# A nanobody against a MerR-type regulator domain

A proline sits in a surface loop of this target, next to a helical stretch rich in acidic residues. The target is a MerR-type helix-turn-helix transcription regulator domain from Desulfonema limicola, and the binder is a nanobody. Nothing here was measured: every structure and outcome comes from a predictive model.

Target sequence: MKKNDYGIGEVTHLTGVTIKQLRYWEEKNLIPKPERIVCGERAYRRYDEELLKLISTMKKLIDEGMTVSGASKKAQEIITDEEIKNMEVKNDA

Starting nanobody: EVQLVESGGGVVQPGGSLRLSCVASRITSGLFPIAWYRQTPGNQRDWLATILQGGTTRYADSVKGRFTVSRDNAKNTVYLQMNSLRPEDTALYYCRDELRNYWGQGTLVTVSS

Predicted starting complex, target first:
């Protein structure tokens, strides 16, 4: 099955993060740059499930009182540590 | 689209050293957490080491003290320095973007007499 992807408007709706914040986070390397898909003369940002998870996690941390930079760092740690645990669980099964 | 390319694999004697490279494509704005994994035929990929965006490192117990992960942001490159290699280190080595789930193609390391 193809993974879902989302436009910038869908991401703002799903997460509560504004378009301005998403552009700022990208420009400051707080999140990876989303894929661009060219449609006619315009390029559109496409966010995948993994990037949406990062954005959502950052939003939660910011709402809990973290700075944007701190939330980015912590969210990356959380997701990375989950990936390590997931690989360990598969190996033990 | 982001691509990761591993290099530096080869044949080495036990006790030897190799340095692997993982180069990210130029379309990536910067390096995010990159991890190294290895795989032997018929087995799942084993996590070895991770380097976070800020330079913090994590290691699996099996390689701690022998392997060192590092990054060069100017070159969009992550390295895996492998010392004191053993025959059981023989595997196909992959780098992975942990946030976006992108994998490289792998580079083969053979440790044999």
């Amino acid at each position: 099955m193809k993974k879902n992807d989302y436009g910038i408007g869908e991401v703002t709706h799903l997460t509560g993060v504004t378009i301005k914040q998403l552009r700022y986070w990208e420009e400051k390397n707080l999140i990876p740059k989303p894929e661009r898909i060219v449609c006619g003369e315009r390029a559109y940002r496409r966010y995948d499930e993994e990037l949406l998870k990062l954005i959502s996690t950052m939003k939660k941390l910011i709402d809990e009182g973290m700075t944007v930079s701190g939330a980015s760092k912590k969210a990356q740690e959380i997701i990375t540590d989950e990936e390590i645990k997931n690989m360990e669980v598969k190996n033990d099964a | 689209e982001v691509q990761l390319v591993e290099s530096g694999g080869g044949v080495v004697q036990p006790g030897g050293s190799l340095r692997l490279s993982c180069v990210a494509s130029r379309i990536t704005s910067g390096l995010f957490p990159i991890a190294w994994y290895r795989q032997t035929p018929g087995n799942q990929r084993d996590w070895l080491a991770t380097i976070l965006q800020g330079g913090t490192t994590r290691y699996a117990d099996s390689v701690k003290g022998r392997f060192t992960v590092s990054r060069d942001n100017a070159k969009n490159t992550v390295y895996l320095q492998m010392n004191s290699l053993r025959p059981e280190d023989t595997a196909l080595y992959y780098c992975r973007d942990e946030l976006r789930n992108y994998w490289g193609q792998g580079t083969l390391v053979t440790v044999s007499s």

Numbering runs sequentially along each chain rather than following an antibody scheme. Changes are always in the binder, and target residues are identified as such. Each round modifies the incumbent, the best design so far, and is compared with it.

## The acidic helix and the proline loop

What happens with G to S at position 55 in CDR2 and E to V at position 98 in CDR3? Predicted affinity rises sharply, and both changes enter the incumbent. E98 lies near the like charge of target E83, whereas V98 rests against target T80 and E83. Position 55 has no lasting contact before or after. Relief of repulsion is the likeliest explanation, though the changes are not tested separately.

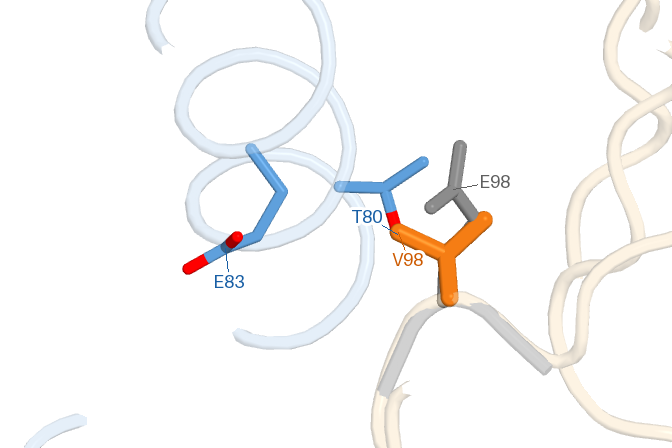
E to V at position 98 beside target T80 and E83, with the old side chain gray, the new one orange and target residues blue. Throughout, dashed lines are the polar contacts of just the one model drawn; the discussion ignores those that don't recur across predictions.

How does the design fare with P to L at position 33 in CDR1 and L to W at position 99 in CDR3? The pair is predicted to be very harmful and is dropped. In the incumbent, P33 meets target Q76 and T80, and L99 meets target P32, Q76 and I79. The variant cannot be placed reliably, so crowding by the larger side chains is only a guess.

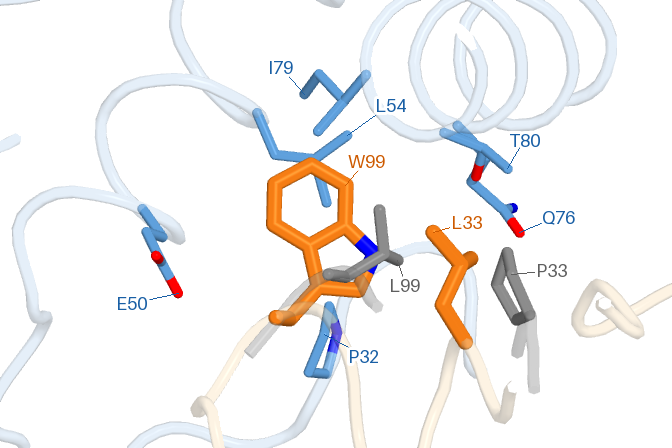
L to W at position 99 and P to L at position 33, with target P32, Q76, I79 and T80.

What follows from F to S at position 32 in CDR1 and T to I at position 50 in CDR2? Predicted affinity falls steeply, and neither is kept. F32 spans target N29, I31, P32 and Q76, while serine only grazes target P32. I50 retains target I84 and adds T80, so the loss of the ring's broad surface is the more probable cause.

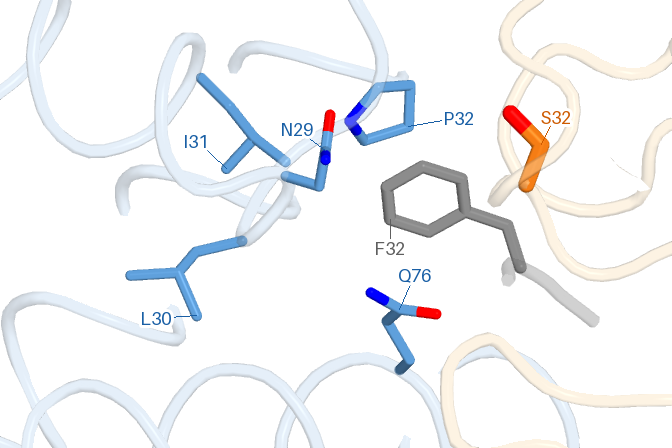
F to S at position 32, with target N29 through P32 and Q76.

## CDR2 and the edges of the site

What is the effect of T to Y at position 28 in CDR1 and L to Y at position 52 in CDR2? The calculation favors the pair, and both carry forward. Y28 reaches target K33, where threonine had no stable partner. Y52 preserves leucine's contacts with target E77 and T80 and adds a hydrogen bond to D81. Tyrosine plausibly suits this acidic helix because it combines a flat surface with a hydroxyl donor.

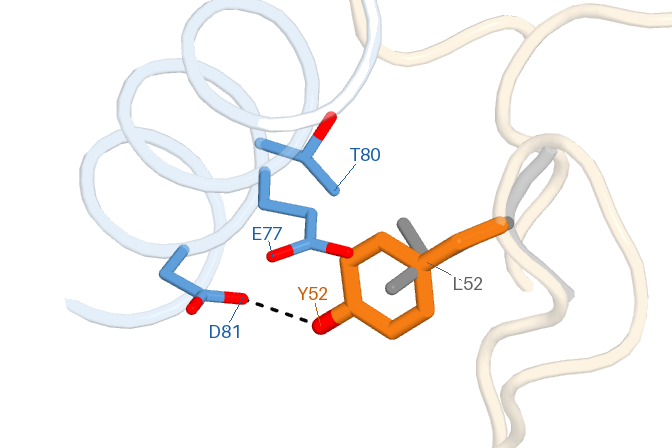
L to Y at position 52, with target E77, T80 and D81.

What comes of G to F at position 54 and T to N at position 57 in CDR2, with R to M at position 100 in CDR3? They are predicted to boost binding, and all three join the incumbent. F54 lies against target L30 and K73, which glycine did not reach. M100 keeps arginine's contact with target P32 and adds L51, while position 57 stays unengaged. Added nonpolar contact may explain the gain, but binder R26 also forms a salt bridge with target E35, and binder S55 a hydrogen bond with target E77.

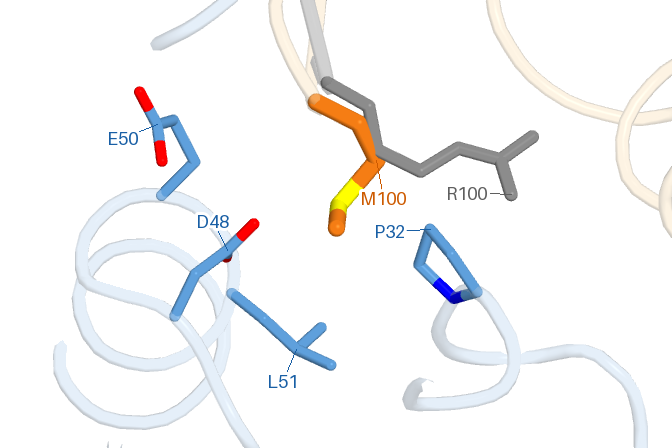
R to M at position 100, with target P32, D48, E50 and L51.

What about R to K at position 26 in CDR1 and R to K at position 96 in CDR3? Predicted affinity falls, so both arginines stay. R26 pairs with target E35 and hydrogen-bonds to the backbone of target K33 and P34, and K26 does neither. K96 gives up the salt bridge to target E83 and just brushes M87. Since the charges are unchanged, arginine's reach and branched hydrogen-bonding group probably matter.

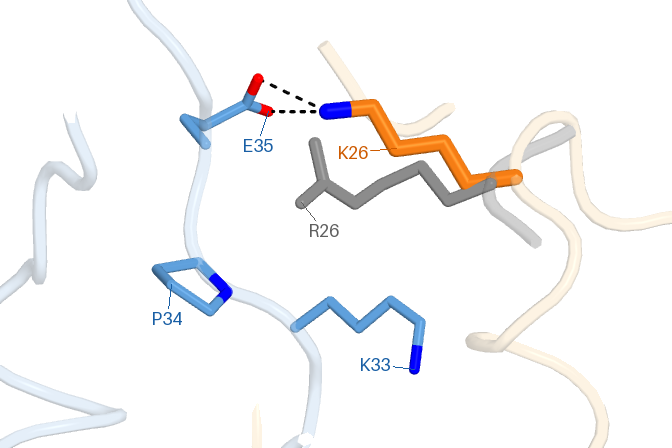
R to K at position 26, with target K33, P34 and E35.

How do Y to L at position 52 and M to R at position 100 compare with the incumbent? They are strongly disfavored by the calculation and are discarded. L52 cannot hydrogen-bond to target D81. R100 loses target L51 but forms salt bridges with E35 and D48, while binder R26 loses its own bridge to target E35. The arginines may compete, so a new salt bridge need not be a net gain.

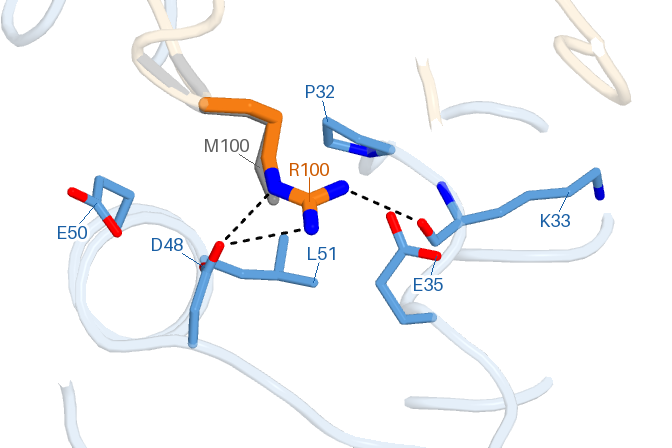
M to R at position 100, with target P32, K33, E35, D48 and L51.

## CDR1 and its neighbors

What results from I to H at position 27 and F to P at position 32, both in CDR1? The pair is predicted to diminish binding greatly, and the incumbent stands. H27 loses isoleucine's contact with target K33. The new proline gives up the whole patch that F32 covers, target N29 through P32 plus Q76. It lacks the ring's reach and may also bend CDR1.

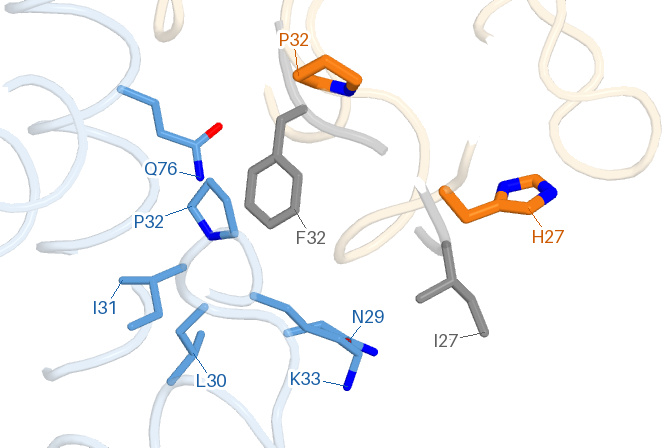
F to P at position 32 and I to H at position 27, with target N29 through K33 and Q76.

Where do R to H at position 26 and L to M at position 99 leave the design? Its predicted affinity is far lower, and neither change survives. M99 touches target Q76 and I79 just as leucine does, but H26 loses the links to target K33, P34 and E35. Suspicion falls mainly on histidine, which is shorter than arginine and usually uncharged.

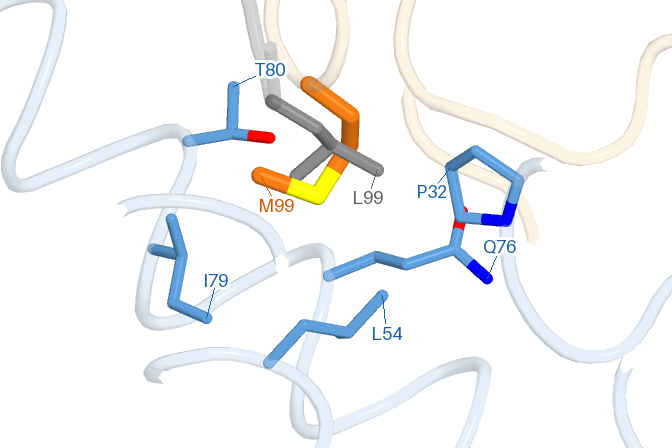
L to M at position 99, with target P32, L54, Q76, I79 and T80.

What does the calculation make of F to K at position 32, P to L at position 33 and F to L at position 54? It disfavors them heavily, and all are set aside. These positions normally cover the target's proline loop along with K73, Q76 and T80. No dependable arrangement emerges for the variant, so the penalty cannot be traced to particular contacts.

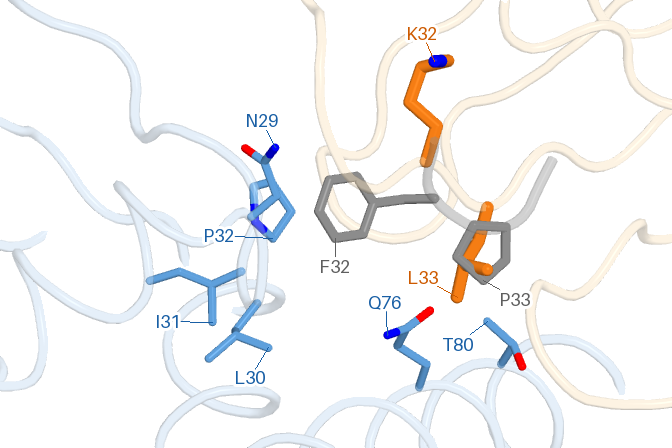
F to K at position 32 and P to L at position 33, with target N29 through P32, Q76 and T80.

## Along the helical face

What happens when Y to L at position 52 accompanies V to I at position 98? Predicted affinity drops a long way, and the incumbent remains. I98 meets target T80 and E83 as valine does, while L52 keeps T80 but loses the hydrogen bond to D81. Binder R26 also lets go of target E35. These local contacts do not readily explain so large a penalty.

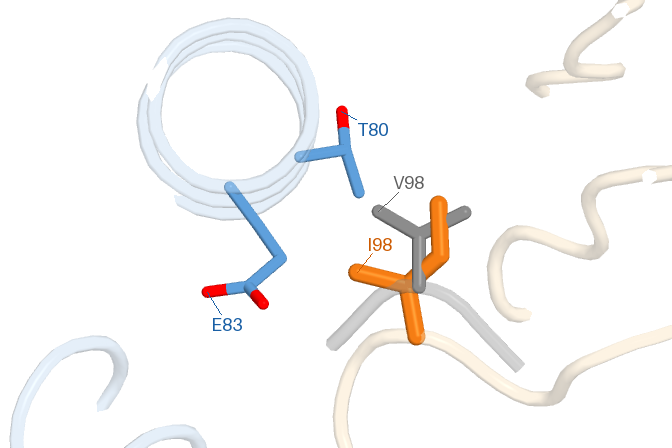
V to I at position 98, with target T80 and E83.

How does the design respond to L to I at position 31 and P to L at position 33 in CDR1, plus R to K at position 96? The set is predicted to be very harmful and is not retained. I31 loses leucine's contact with target N29. L33 still meets target Q76 and T80, and here K96 preserves the salt bridge to target E83. Binder R26 and Y28 lose contacts with target K33, suggesting that CDR1 sits differently, perhaps for want of proline's rigidity.

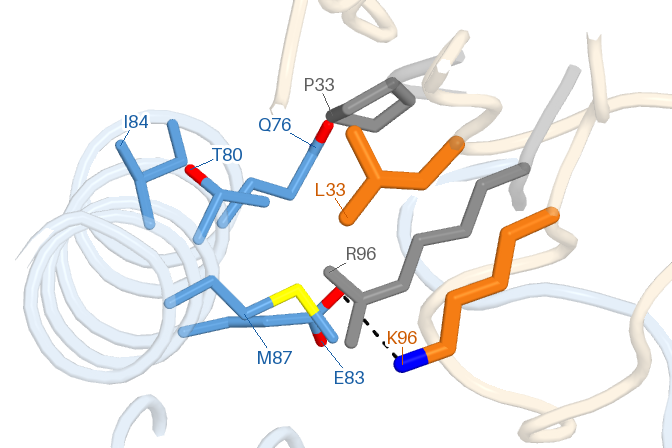
P to L at position 33 and R to K at position 96, with target Q76, T80, E83, I84 and M87.

What follows from I to E at position 27, P to L at position 33 and F to N at position 54? A large fall in affinity is predicted, so none carries forward. E27 leaves target K33 despite their opposite charges, and L33 keeps target Q76 but not T80. N54 loses target L30 and scarcely reaches K73. The binder also settles in a different position, making blame hard to assign.

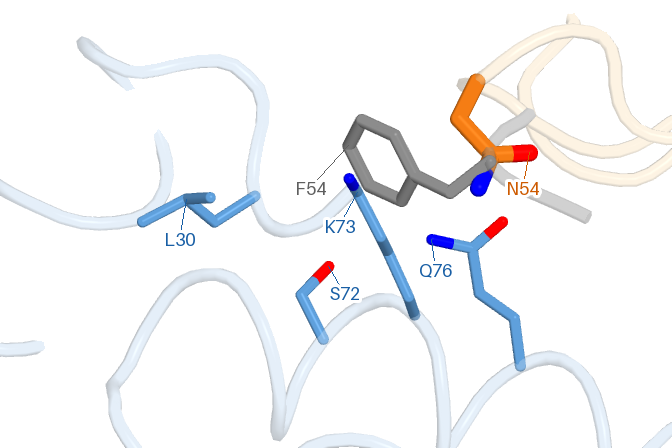
F to N at position 54, with target L30, S72, K73 and Q76.

## Aromatic positions in CDR1 and CDR2

What is the effect of Y to W at position 28 and S to Y at position 55 in CDR2? They are predicted to diminish binding sharply, and both are dropped. W28 loses tyrosine's contacts with target N29 and K33. Y55 trades serine's hydrogen bond to target E77 for bonds to the backbone of target K73 and K74. Meanwhile binder Q53 loses its hydrogen bonds to target N29 and Q76, so the added bulk may displace neighbors.

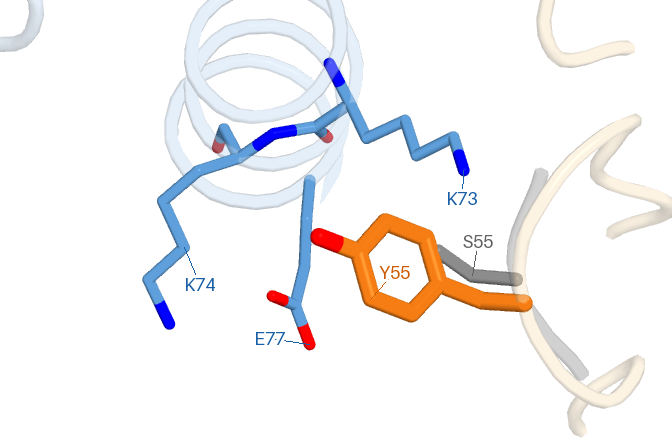
S to Y at position 55, with target K73, K74 and E77.

What about Y to T at position 28 with Y to L at position 52? The calculation disfavors the pair, and the tyrosines stay. T28 loses target K33 and only skims N29. L52 touches target E77 and T80 but offers no donor to D81. This reverses the earlier round that introduced both tyrosines, supporting their joint value without separating their shares.

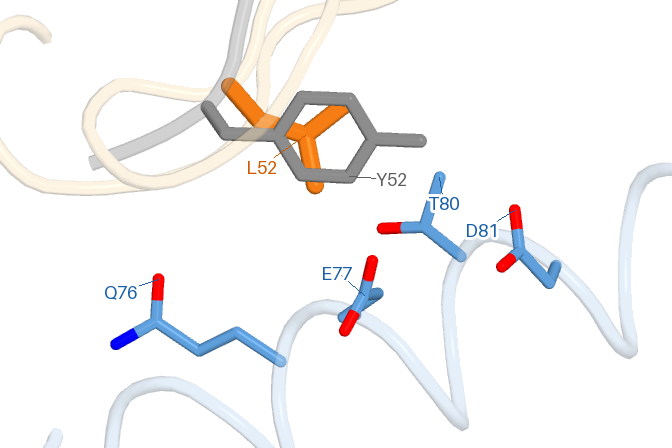
Y to L at position 52, with target Q76, E77, T80 and D81.

How do R to Y at position 26 and F to Y at position 32 fare? Predicted affinity falls markedly, and neither is adopted. Y26 makes none of arginine's links to target K33, P34 and E35. Y32 hydrogen-bonds to the backbone of target I31 and stays against P32, but loses N29, L30 and Q76. The hydroxyl may pull the ring out of place, although position 26 could account for much of the loss.

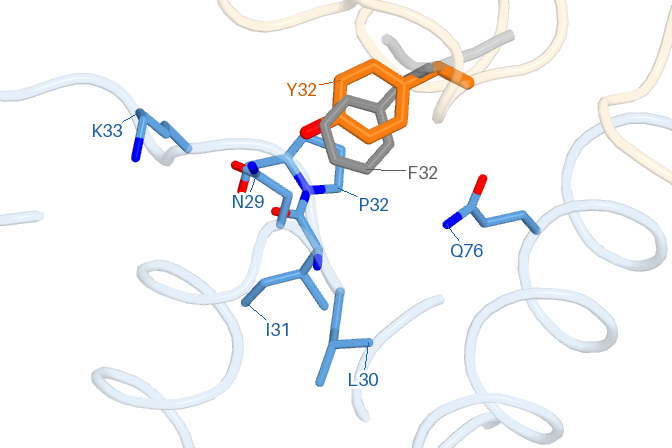
F to Y at position 32, with target N29 through K33 and Q76.

What comes of F to L at position 54, S to T at position 55 and M to I at position 100? Together they are predicted to be very harmful, leaving the incumbent in place. L54 keeps target K73 but loses L30, T55 no longer bonds to target E77, and I100 keeps target P32 but loses L51. Binder R26 also releases target E35. Reach and shape appear to matter even among chemically similar residues.

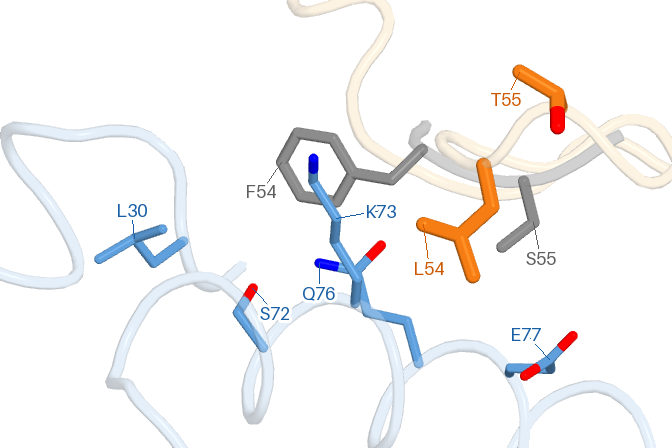
F to L at position 54 and S to T at position 55, with target L30, K73, Q76 and E77.

## What this target wants from a binder

The best design comes from the fifth round, and its predicted affinity is far above that of the start. It carries Y28, Y52, F54, S55, N57, V98 and M100, and its interface is modelled with confidence.

Final nanobody: EVQLVESGGGVVQPGGSLRLSCVASRIYSGLFPIAWYRQTPGNQRDWLATIYQFSTNRYADSVKGRFTVSRDNAKNTVYLQMNSLRPEDTALYYCRDVLMNYWGQGTLVTVSS

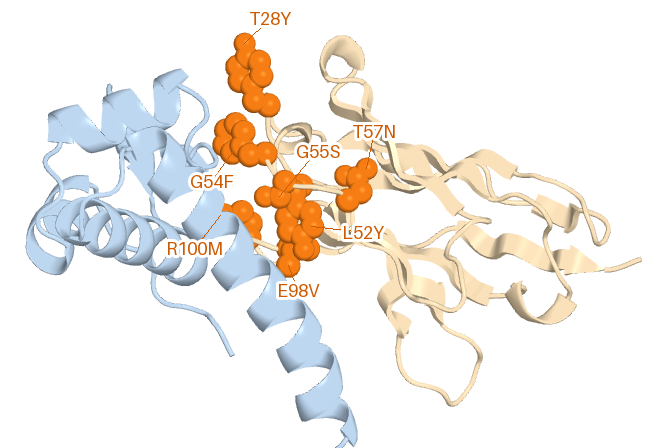
The whole final complex, with the target pale blue, the binder pale orange and side chains that differ from the start as orange spheres.

Around the target's proline loop, the predictions favor broad nonpolar contact: binder F32 across target N29 through P32, F54 against target L30 and K73, and M100 reaching target P32 and L51. At the loop's edge they favor binder I27 and Y28 beside target K33, and an arginine at position 26 that engages both the backbone and target E35.

Along the acidic helix, the predictions favor compact nonpolar residues at binder positions 33, 98 and 99, with hydrogen-bond donors nearby: Y52 for target D81, Q53 for target Q76 and S55 for target E77. Binder R58 and R96 supply positive charge opposite target D81 and E83.

The calculation disfavors designs with an acid at position 98, an arginine at position 100 alongside R26, or replacements for R26, F32, P33 or F54. Because every round combines changes, these preferences hold more firmly for the combinations than for any single residue.